The starting design is an antibody Fv modelled against the anti-sigma F factor antagonist from Eubacteriales.

Target sequence: MDISFDVIGKNMIITMEKELDHHNAEIVRNAADKYIYTNKITNIIFDFKKTIFMDSSGIGVILGRYKMVSTLGGKISVVNVRPEVERILLLSGLYKLIKKYESLEEALENENV

Starting design: VH: QVQLVQSGAELKKPGSSVKVSCKASGYPRKFYSFNWVKQAPGQGLEWIGRIYHKLGYIHYNQDFKDKATLTVDKSTNTAYMELSSLRSEDTAVYYCARRYLGDDEDWGQGTLVTVSS VL: DIQMTQSPSTLSASVGDRVTITCKASENIFSNFSWYQQKPGKAPKLLIYGASKLQTGVPSRFSGSGSGTDFTLTISSLQPDDFATYYCGQYFFNTLTFGQGTKVEVK

Predicted starting complex, target first:
Amino acid sequence: MDISFDVIGKNMIITMEKELDHHNAEIVRNAADKYIYTNKITNIIFDFKKTIFMDSSGIGVILGRYKMVSTLGGKISVVNVRPEVERILLLSGLYKLIKKYESLEEALENENV
Amino acid sequence: QVQLVQSGAELKKPGSSVKVSCKASGYPRKFYSFNWVKQAPGQGLEWIGRIYHKLGYIHYNQDFKDKATLTVDKSTNTAYMELSSLRSEDTAVYYCARRYLGDDEDWGQGTLVTVSS
Amino acid sequence: DIQMTQSPSTLSASVGDRVTITCKASENIFSNFSWYQQKPGKAPKLLIYGASKLQTGVPSRFSGSGSGTDFTLTISSLQPDDFATYYCGQYFFNTLTFGQGTKVEVK
């Protein structure tokens, strides 16, 4: 499994798989929710450096985590977004709710925006 | 090349305190943590806690929260661990480790702290 | 808190042997799991991260497998440099928890 979870401060970094679809979306959701509650995480950064495909299940994962994290006063960011994934993020309207950065360091520098 | 250099061995009496340092150099990232690990003679590894260099957050292992105090000096890129009220069971090698992501981890050479009367 | 249980505690082996070390987590940690090597008088060295990913500079005879709660380190053909103590560790929860170690000794 290529999905990884890391913590930097109060930021959870989720490094996504090559594809984010219905099959692995539930795995990401369950792991993220447990991680947030057990580790006092308030912000999530999705790292799409490996991701070349995402469907509506992936949009749902991001939106659900946004709703959860927002109740804690936190933010969702995405980094390393490839053109293939950028298109679905744009069409979904998620950029109204989340921020895109070009790198993990840029996201961290902006202090969990 | 990333290097973590720890302070030298310490010989201490019961009831005293000790402050171990760990200076990091050569690492280009800002958002790493210093992690402290105890290894008593002939024993395994026990995590003490972590402090984030830039962010300042600290997370203690609950077994050490009344024993260890973690600080960092950002200007010298040096982490400190202070152990209070030393007892014989505090005799160990103490490591610092720099950690960023799961694949990015470096260890200092260790500091022997010996507590004896 | 999470417990990491290694097996065996000590393993006697000869050069060329296939060596297998196991580690069990008390809770699902997904793949946030590492293997370390430690030689006497030296700091631990990261071998495997993410359960199965080889750290840079680690020989390909080392491999890791597993996810969730059950994890395995395999050395396909033991070399003289591989006699050491091995630790598993988890980094899923915002803590680091190590197994008790496995000493690999000359038979």

Numbering runs sequentially along each chain, not by an antibody scheme. The heavy-chain loops cover the target's D6 to K10 stretch and the helix carrying L104, E105, L108 and E109. The light-chain loops meet the target's strand residue F5 and a helical face bearing A31, K34 and Y35.

All structures and outcomes here come from computer prediction and may not match real binding. Each design is compared with the parent sequence, meaning the best one so far.

## Heavy-chain Y52D

Is the Y52D variant worth pursuing for binding?

Result: Yes, it is predicted to bind better, and it becomes the parent sequence. In CDR-H2, tyrosine lies against target I8 and G9 and hydrogen bonds to the V7 and G9 backbone. Aspartate keeps only the G9 bond, while light-chain F30 gains contact with target I3 and F5. A shorter side chain may let the Fv settle more comfortably.

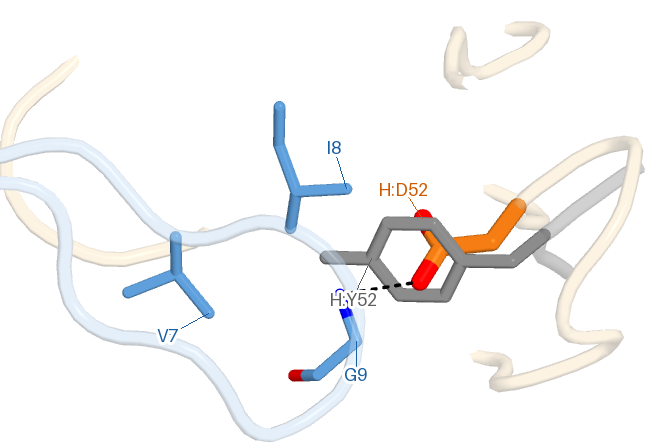
Heavy-chain Y52D beside target V7, I8 and G9, with the old side chain gray, the new one orange and target residues blue. Only one of the repeated predictions is pictured each time, with dashes for its possible hydrogen bonds; the text goes by what most predictions agree on, which may be fewer bonds.

## Light-chain N32F

N32F: keep or toss, binding-wise?

Result: Toss; predicted binding worsens. This CDR-L1 asparagine hydrogen bonds to the backbone of target F5. Phenylalanine touches target F5, M12 and Y35 but cannot make that bond. The pose shifts, and heavy-chain R29 loses its salt bridge to target E105. A small polar group seems better suited to this exposed backbone.

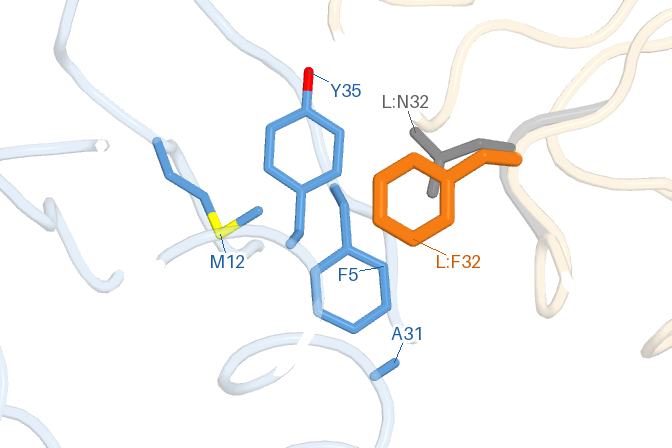
Light-chain N32F near target F5, M12, A31 and Y35, with the old binder overlaid on the new pose.

## Light-chain F93T

What is the net effect on binding when the parent sequence takes on F93T?

Result: A predicted net loss. In the parent, this CDR-L3 phenylalanine rests in a hydrophobic patch formed by target F5, V7, M12 and Y35. Threonine only grazes target Y35, T38 and N39, and is probably too short and polar to cover the patch.

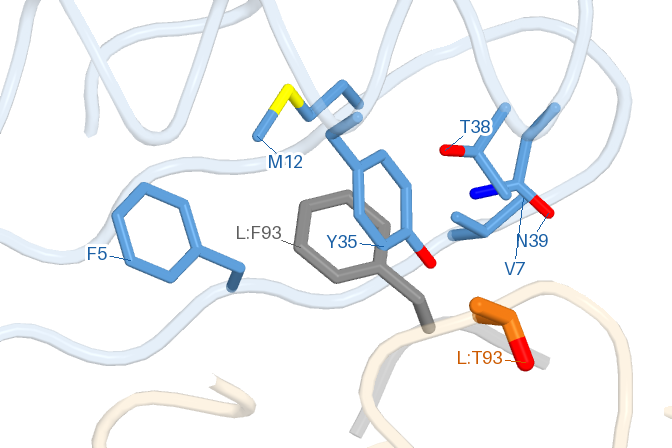
Light-chain F93T with target F5, V7, M12, Y35, T38 and N39.

## Heavy-chain L101K

Is L101K worth pursuing?

Result: Not for binding, which is predicted to stay about the same. Lysine keeps this CDR-H3 leucine's contact with target D6, reaches L104, hydrogen bonds to T15 and forms a salt bridge with D47. It also approaches target K49, whose like charge may cancel those gains.

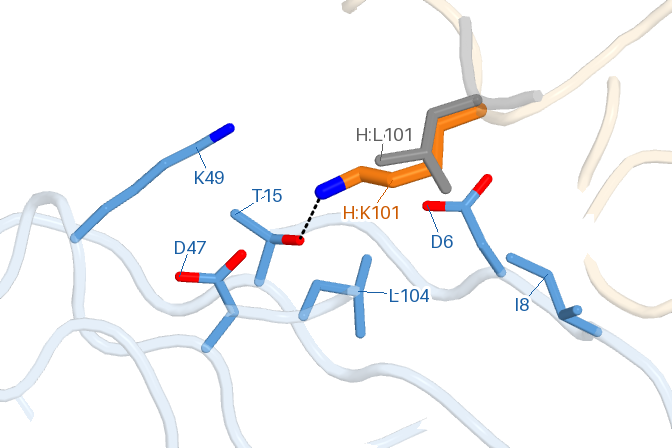
Heavy-chain L101K among target D6, I8, T15, D47, K49 and L104.

## Heavy-chain F31T

Should we keep or toss F31T?

Result: Toss; modelled binding weakens. The CDR-H1 phenylalanine spans target I8 on the strand and L108 and E109 on the helix. Threonine holds only I8, suggesting that the ring's reach across both elements matters.

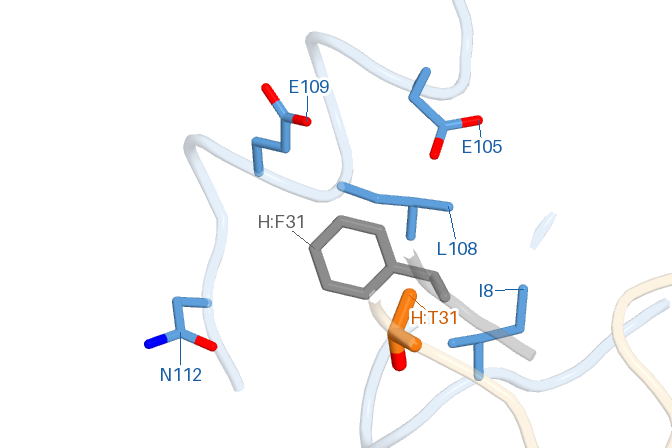
Heavy-chain F31T near target I8, E105, L108, E109 and N112.

## Heavy-chain K54N

What net effect does K54N have on binding?

Result: Essentially none is predicted, so the parent stands. The CDR-H2 lysine forms a salt bridge with target E109, whereas asparagine merely brushes target N112. Surface salt bridges compete with water, which may be why this one appears dispensable.

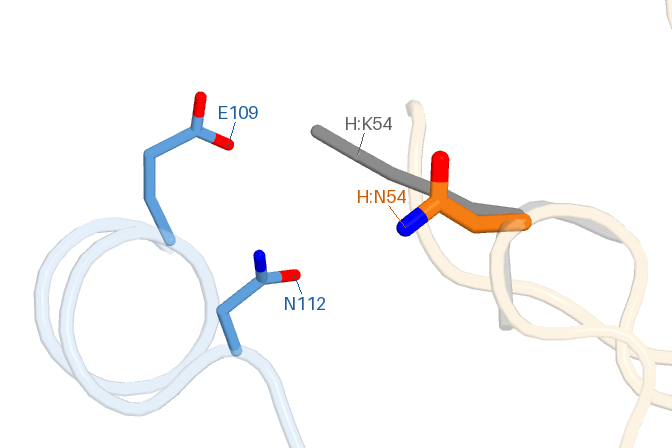
Heavy-chain K54N with target E109 and N112.

## Heavy-chain R29L

Is the R29L variant worth taking further?

Result: No, it is expected to bind worse. This CDR-H1 arginine lies along target E105 and pairs with its charge. Leucine makes only a glancing contact and offers the carboxylate no partner, which plausibly accounts for the loss.

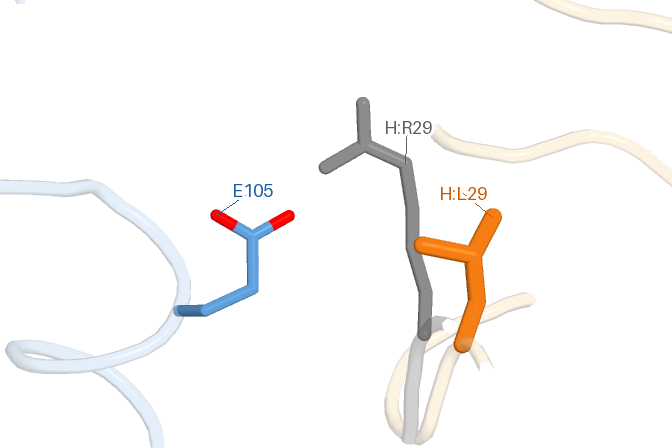
Heavy-chain R29L next to target E105.

## Heavy-chain R50W

R50W: keep or toss?

Result: Either, as predicted binding hardly moves; the parent keeps arginine. At this CDR-H2 position, tryptophan turns a marginal contact with target V7 into proper packing. However, heavy-chain D52 loses its bond to target G9, and heavy-chain L55 leaves target I8. The gain and losses may balance.

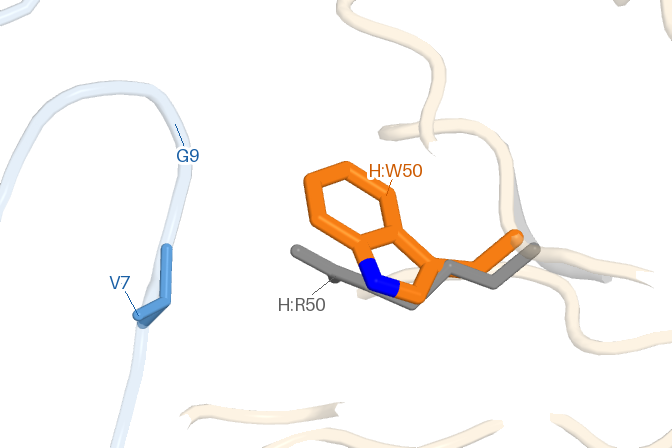
Heavy-chain R50W beside target V7 and G9.

## Light-chain K53Q

What does K53Q do to binding overall?

Result: It brings a computed net loss. The CDR-L2 lysine forms a salt bridge with target D2 while sitting near the like-charged target K50. Glutamine makes no lasting contact. The attraction it gives up apparently outweighs the repulsion it relieves.

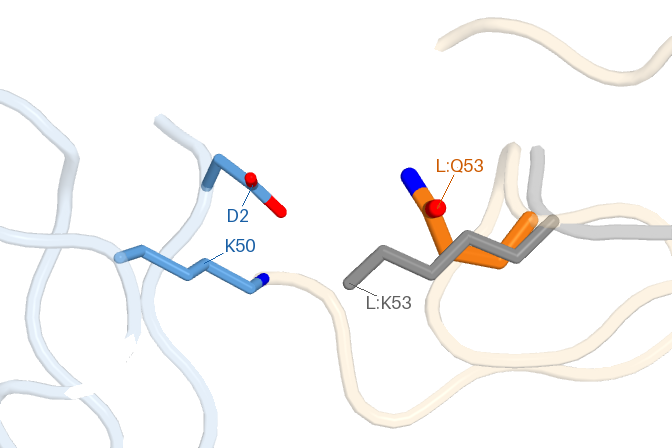
Light-chain K53Q with target D2 and K50.

## Light-chain N94Y

Is N94Y worth pursuing for binding?

Result: Not for binding; the prediction is about level, and the parent stays. Both side chains touch target V7 from CDR-L3, and tyrosine adds packing and a hydrogen bond with target K40. The contacts alone do not explain why this brings no benefit.

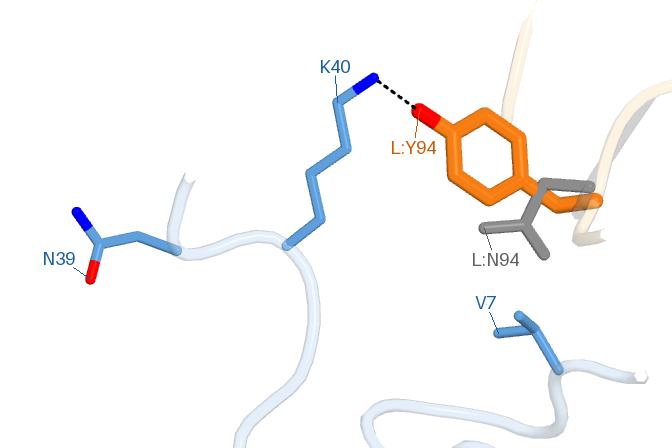
Light-chain N94Y near target V7, N39 and K40.

## Heavy-chain F31I

Keep or toss F31I, as far as binding goes?

Result: Toss; predicted binding worsens sharply. Isoleucine contacts target E105 and L108 but gives up the ring's hold on I8 and E109. The heavy-chain R29 salt bridge to target E105 and the heavy-chain D52 bond to target G9 also disappear. Being hydrophobic does not seem to be enough here.

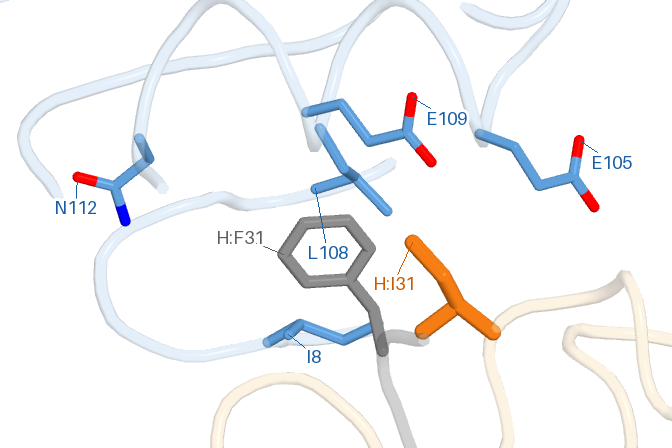
Heavy-chain F31I among target I8, E105, L108, E109 and N112.

## Heavy-chain F31V

What is the net effect of F31V on binding?

Result: A large predicted loss. Valine also trades target I8 and E109 for E105, to which its backbone hydrogen bonds, while heavy-chain Y100 loses its own bond to that glutamate. Threonine, isoleucine and valine all branch close to the backbone, and none spans strand and helix as phenylalanine does. That is the likely shared weakness.

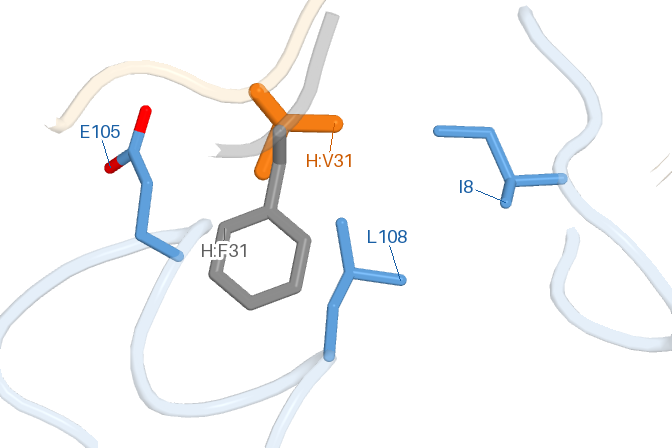
Heavy-chain F31V near target I8, E105 and L108, with the old binder overlaid on the new pose.

## Heavy-chain Y100G

Does the Y100G variant merit pursuing?

Result: No, it is modelled to bind worse. The CDR-H3 tyrosine nestles against target I8, L104 and E105 and hydrogen bonds to E105. Glycine keeps none of this. It probably leaves a gap between strand and helix, and may also loosen the loop.

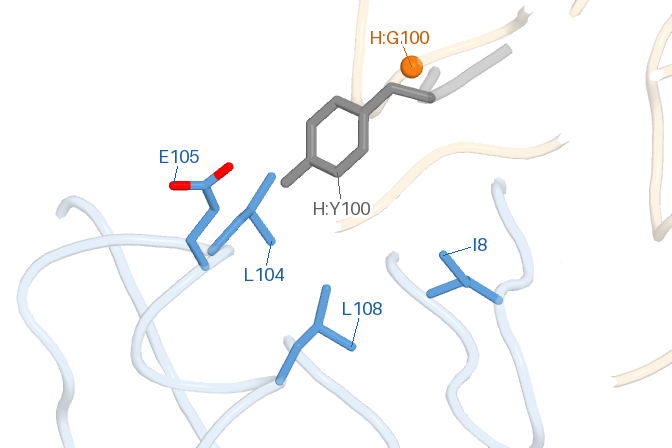
Heavy-chain Y100G with target I8, L104, E105 and L108.

## Light-chain F93L

F93L: keep or toss, binding-wise?

Result: Keep; predicted binding improves, making this the new parent sequence. Leucine retains phenylalanine's contacts with target F5, V7, M12 and Y35, and its backbone now hydrogen bonds to that of F5. Unlike threonine, it seems large enough to cover the patch, while being compact enough to let the backbones meet.

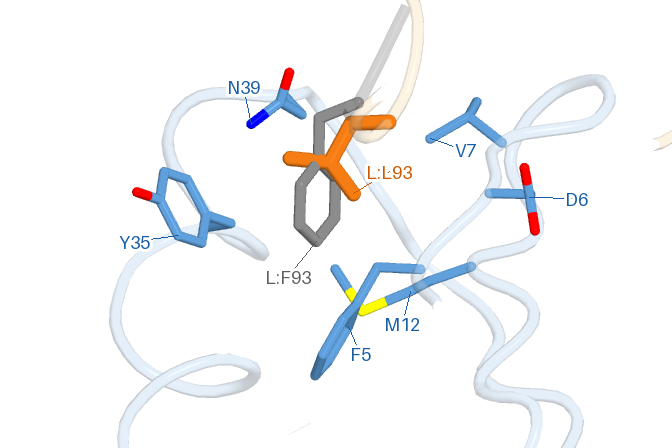
Light-chain F93L among target F5, D6, V7, M12, Y35 and N39.

## Light-chain N94Y alongside L93

What is the net effect on binding of N94Y in this parent?

Result: Again, next to none is predicted, so asparagine stays. Here it touches target V7 and hydrogen bonds to target N39. Tyrosine does both and also leans against N39. The position appears to tolerate a ring without rewarding it.

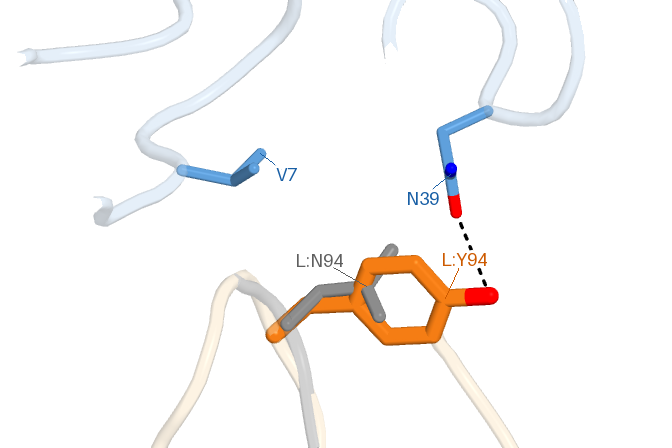
Light-chain N94Y beside target V7 and N39.

## Light-chain F92Y

Is the F92Y variant worth pursuing?

Result: Not for binding, which is expected to be much the same; the parent is retained. This CDR-L3 phenylalanine touches target F5 and Y35, while tyrosine keeps only F5. Light-chain N94 switches its hydrogen bond from target N39 to Y35, so the contacts seem reshuffled more than strengthened.

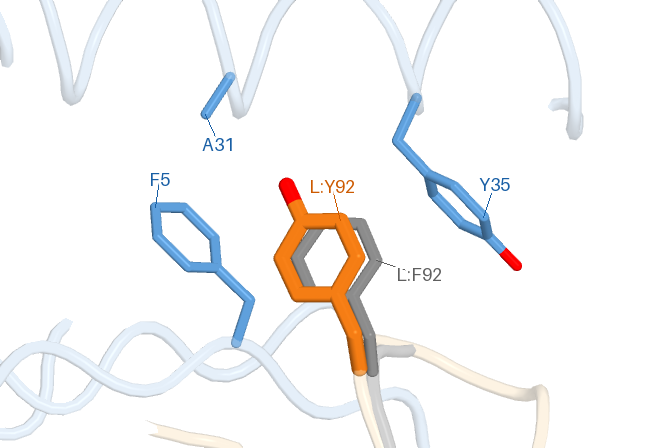
Light-chain F92Y with target F5, A31 and Y35.

## Light-chain F92V

Should we keep or toss F92V?

Result: Keep; computed binding improves, and this becomes the parent sequence. Valine stays against target Y35 but lets go of F5. Meanwhile, light-chain L93 extends to target N39 and heavy-chain L101 gains target I8, though some contacts with target V7 and F5 vanish elsewhere. Removing the ring may give neighboring residues room to fit.

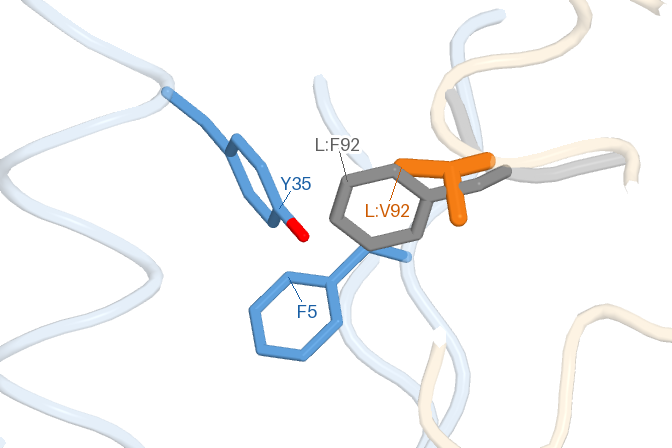
Light-chain F92V next to target F5 and Y35.

## Light-chain L93Q

What is the net effect on binding when the parent sequence acquires L93Q?

Result: A predicted net loss, so leucine stays. Glutamine keeps target Y35 but loses F5, V7, M12 and N39, along with the backbone bond to F5. Light-chain N32 also loses a hydrogen bond to target D6. As with threonine, a polar side chain seems a poor match for this greasy patch.

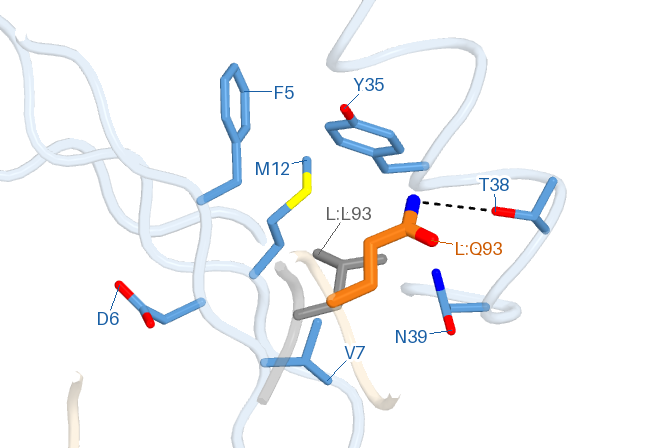
Light-chain L93Q among target F5, D6, V7, M12, Y35, T38 and N39.

## What this target wants

The best design carries heavy-chain Y52D with light-chain F92V and F93L. Its interface is modelled with confidence, and it is predicted to bind far better than the start.

Final design: VH: QVQLVQSGAELKKPGSSVKVSCKASGYPRKFYSFNWVKQAPGQGLEWIGRIDHKLGYIHYNQDFKDKATLTVDKSTNTAYMELSSLRSEDTAVYYCARRYLGDDEDWGQGTLVTVSS VL: DIQMTQSPSTLSASVGDRVTITCKASENIFSNFSWYQQKPGKAPKLLIYGASKLQTGVPSRFSGSGSGTDFTLTISSLQPDDFATYYCGQYVLNTLTFGQGTKVEVK

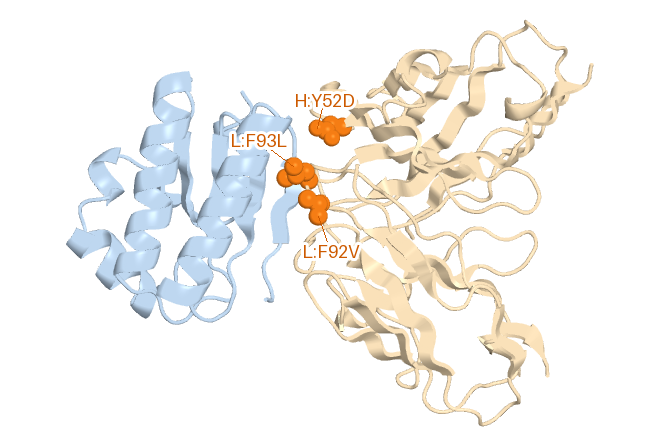
The whole final complex, with the target pale blue, the binder pale orange and side chains that differ from the start as orange spheres.

The predictions favor a binder that covers the hydrophobic surfaces on either side of the target's first strand. On one side, heavy-chain F31 bridges target I8 and the helix at L108, with heavy-chain Y100 also against I8. Both are best left aromatic, judging by the replacements tried. On the other side, light-chain position 93 needs a sizeable nonpolar side chain for target F5, V7, M12 and Y35, with leucine preferred to phenylalanine.

Along the target's backbone, the predictions favor small polar residues: light-chain N32 at target F5 and heavy-chain D52 at target G9. Valine is likewise preferred to a ring at light-chain position 92. Heavy-chain R29 and light-chain K53 appear worth keeping positive, although their salt bridges to target E105 and D2 are not evident in the final model.

The mutations to avoid are short branched residues at heavy-chain 31, glycine at heavy-chain 100, polar residues at light-chain 93 and a bulky ring at light-chain 32. The swaps tried at heavy-chain 50, 54 and 101 and light-chain 94 change little, so extra contacts alone are no guide to better predicted binding.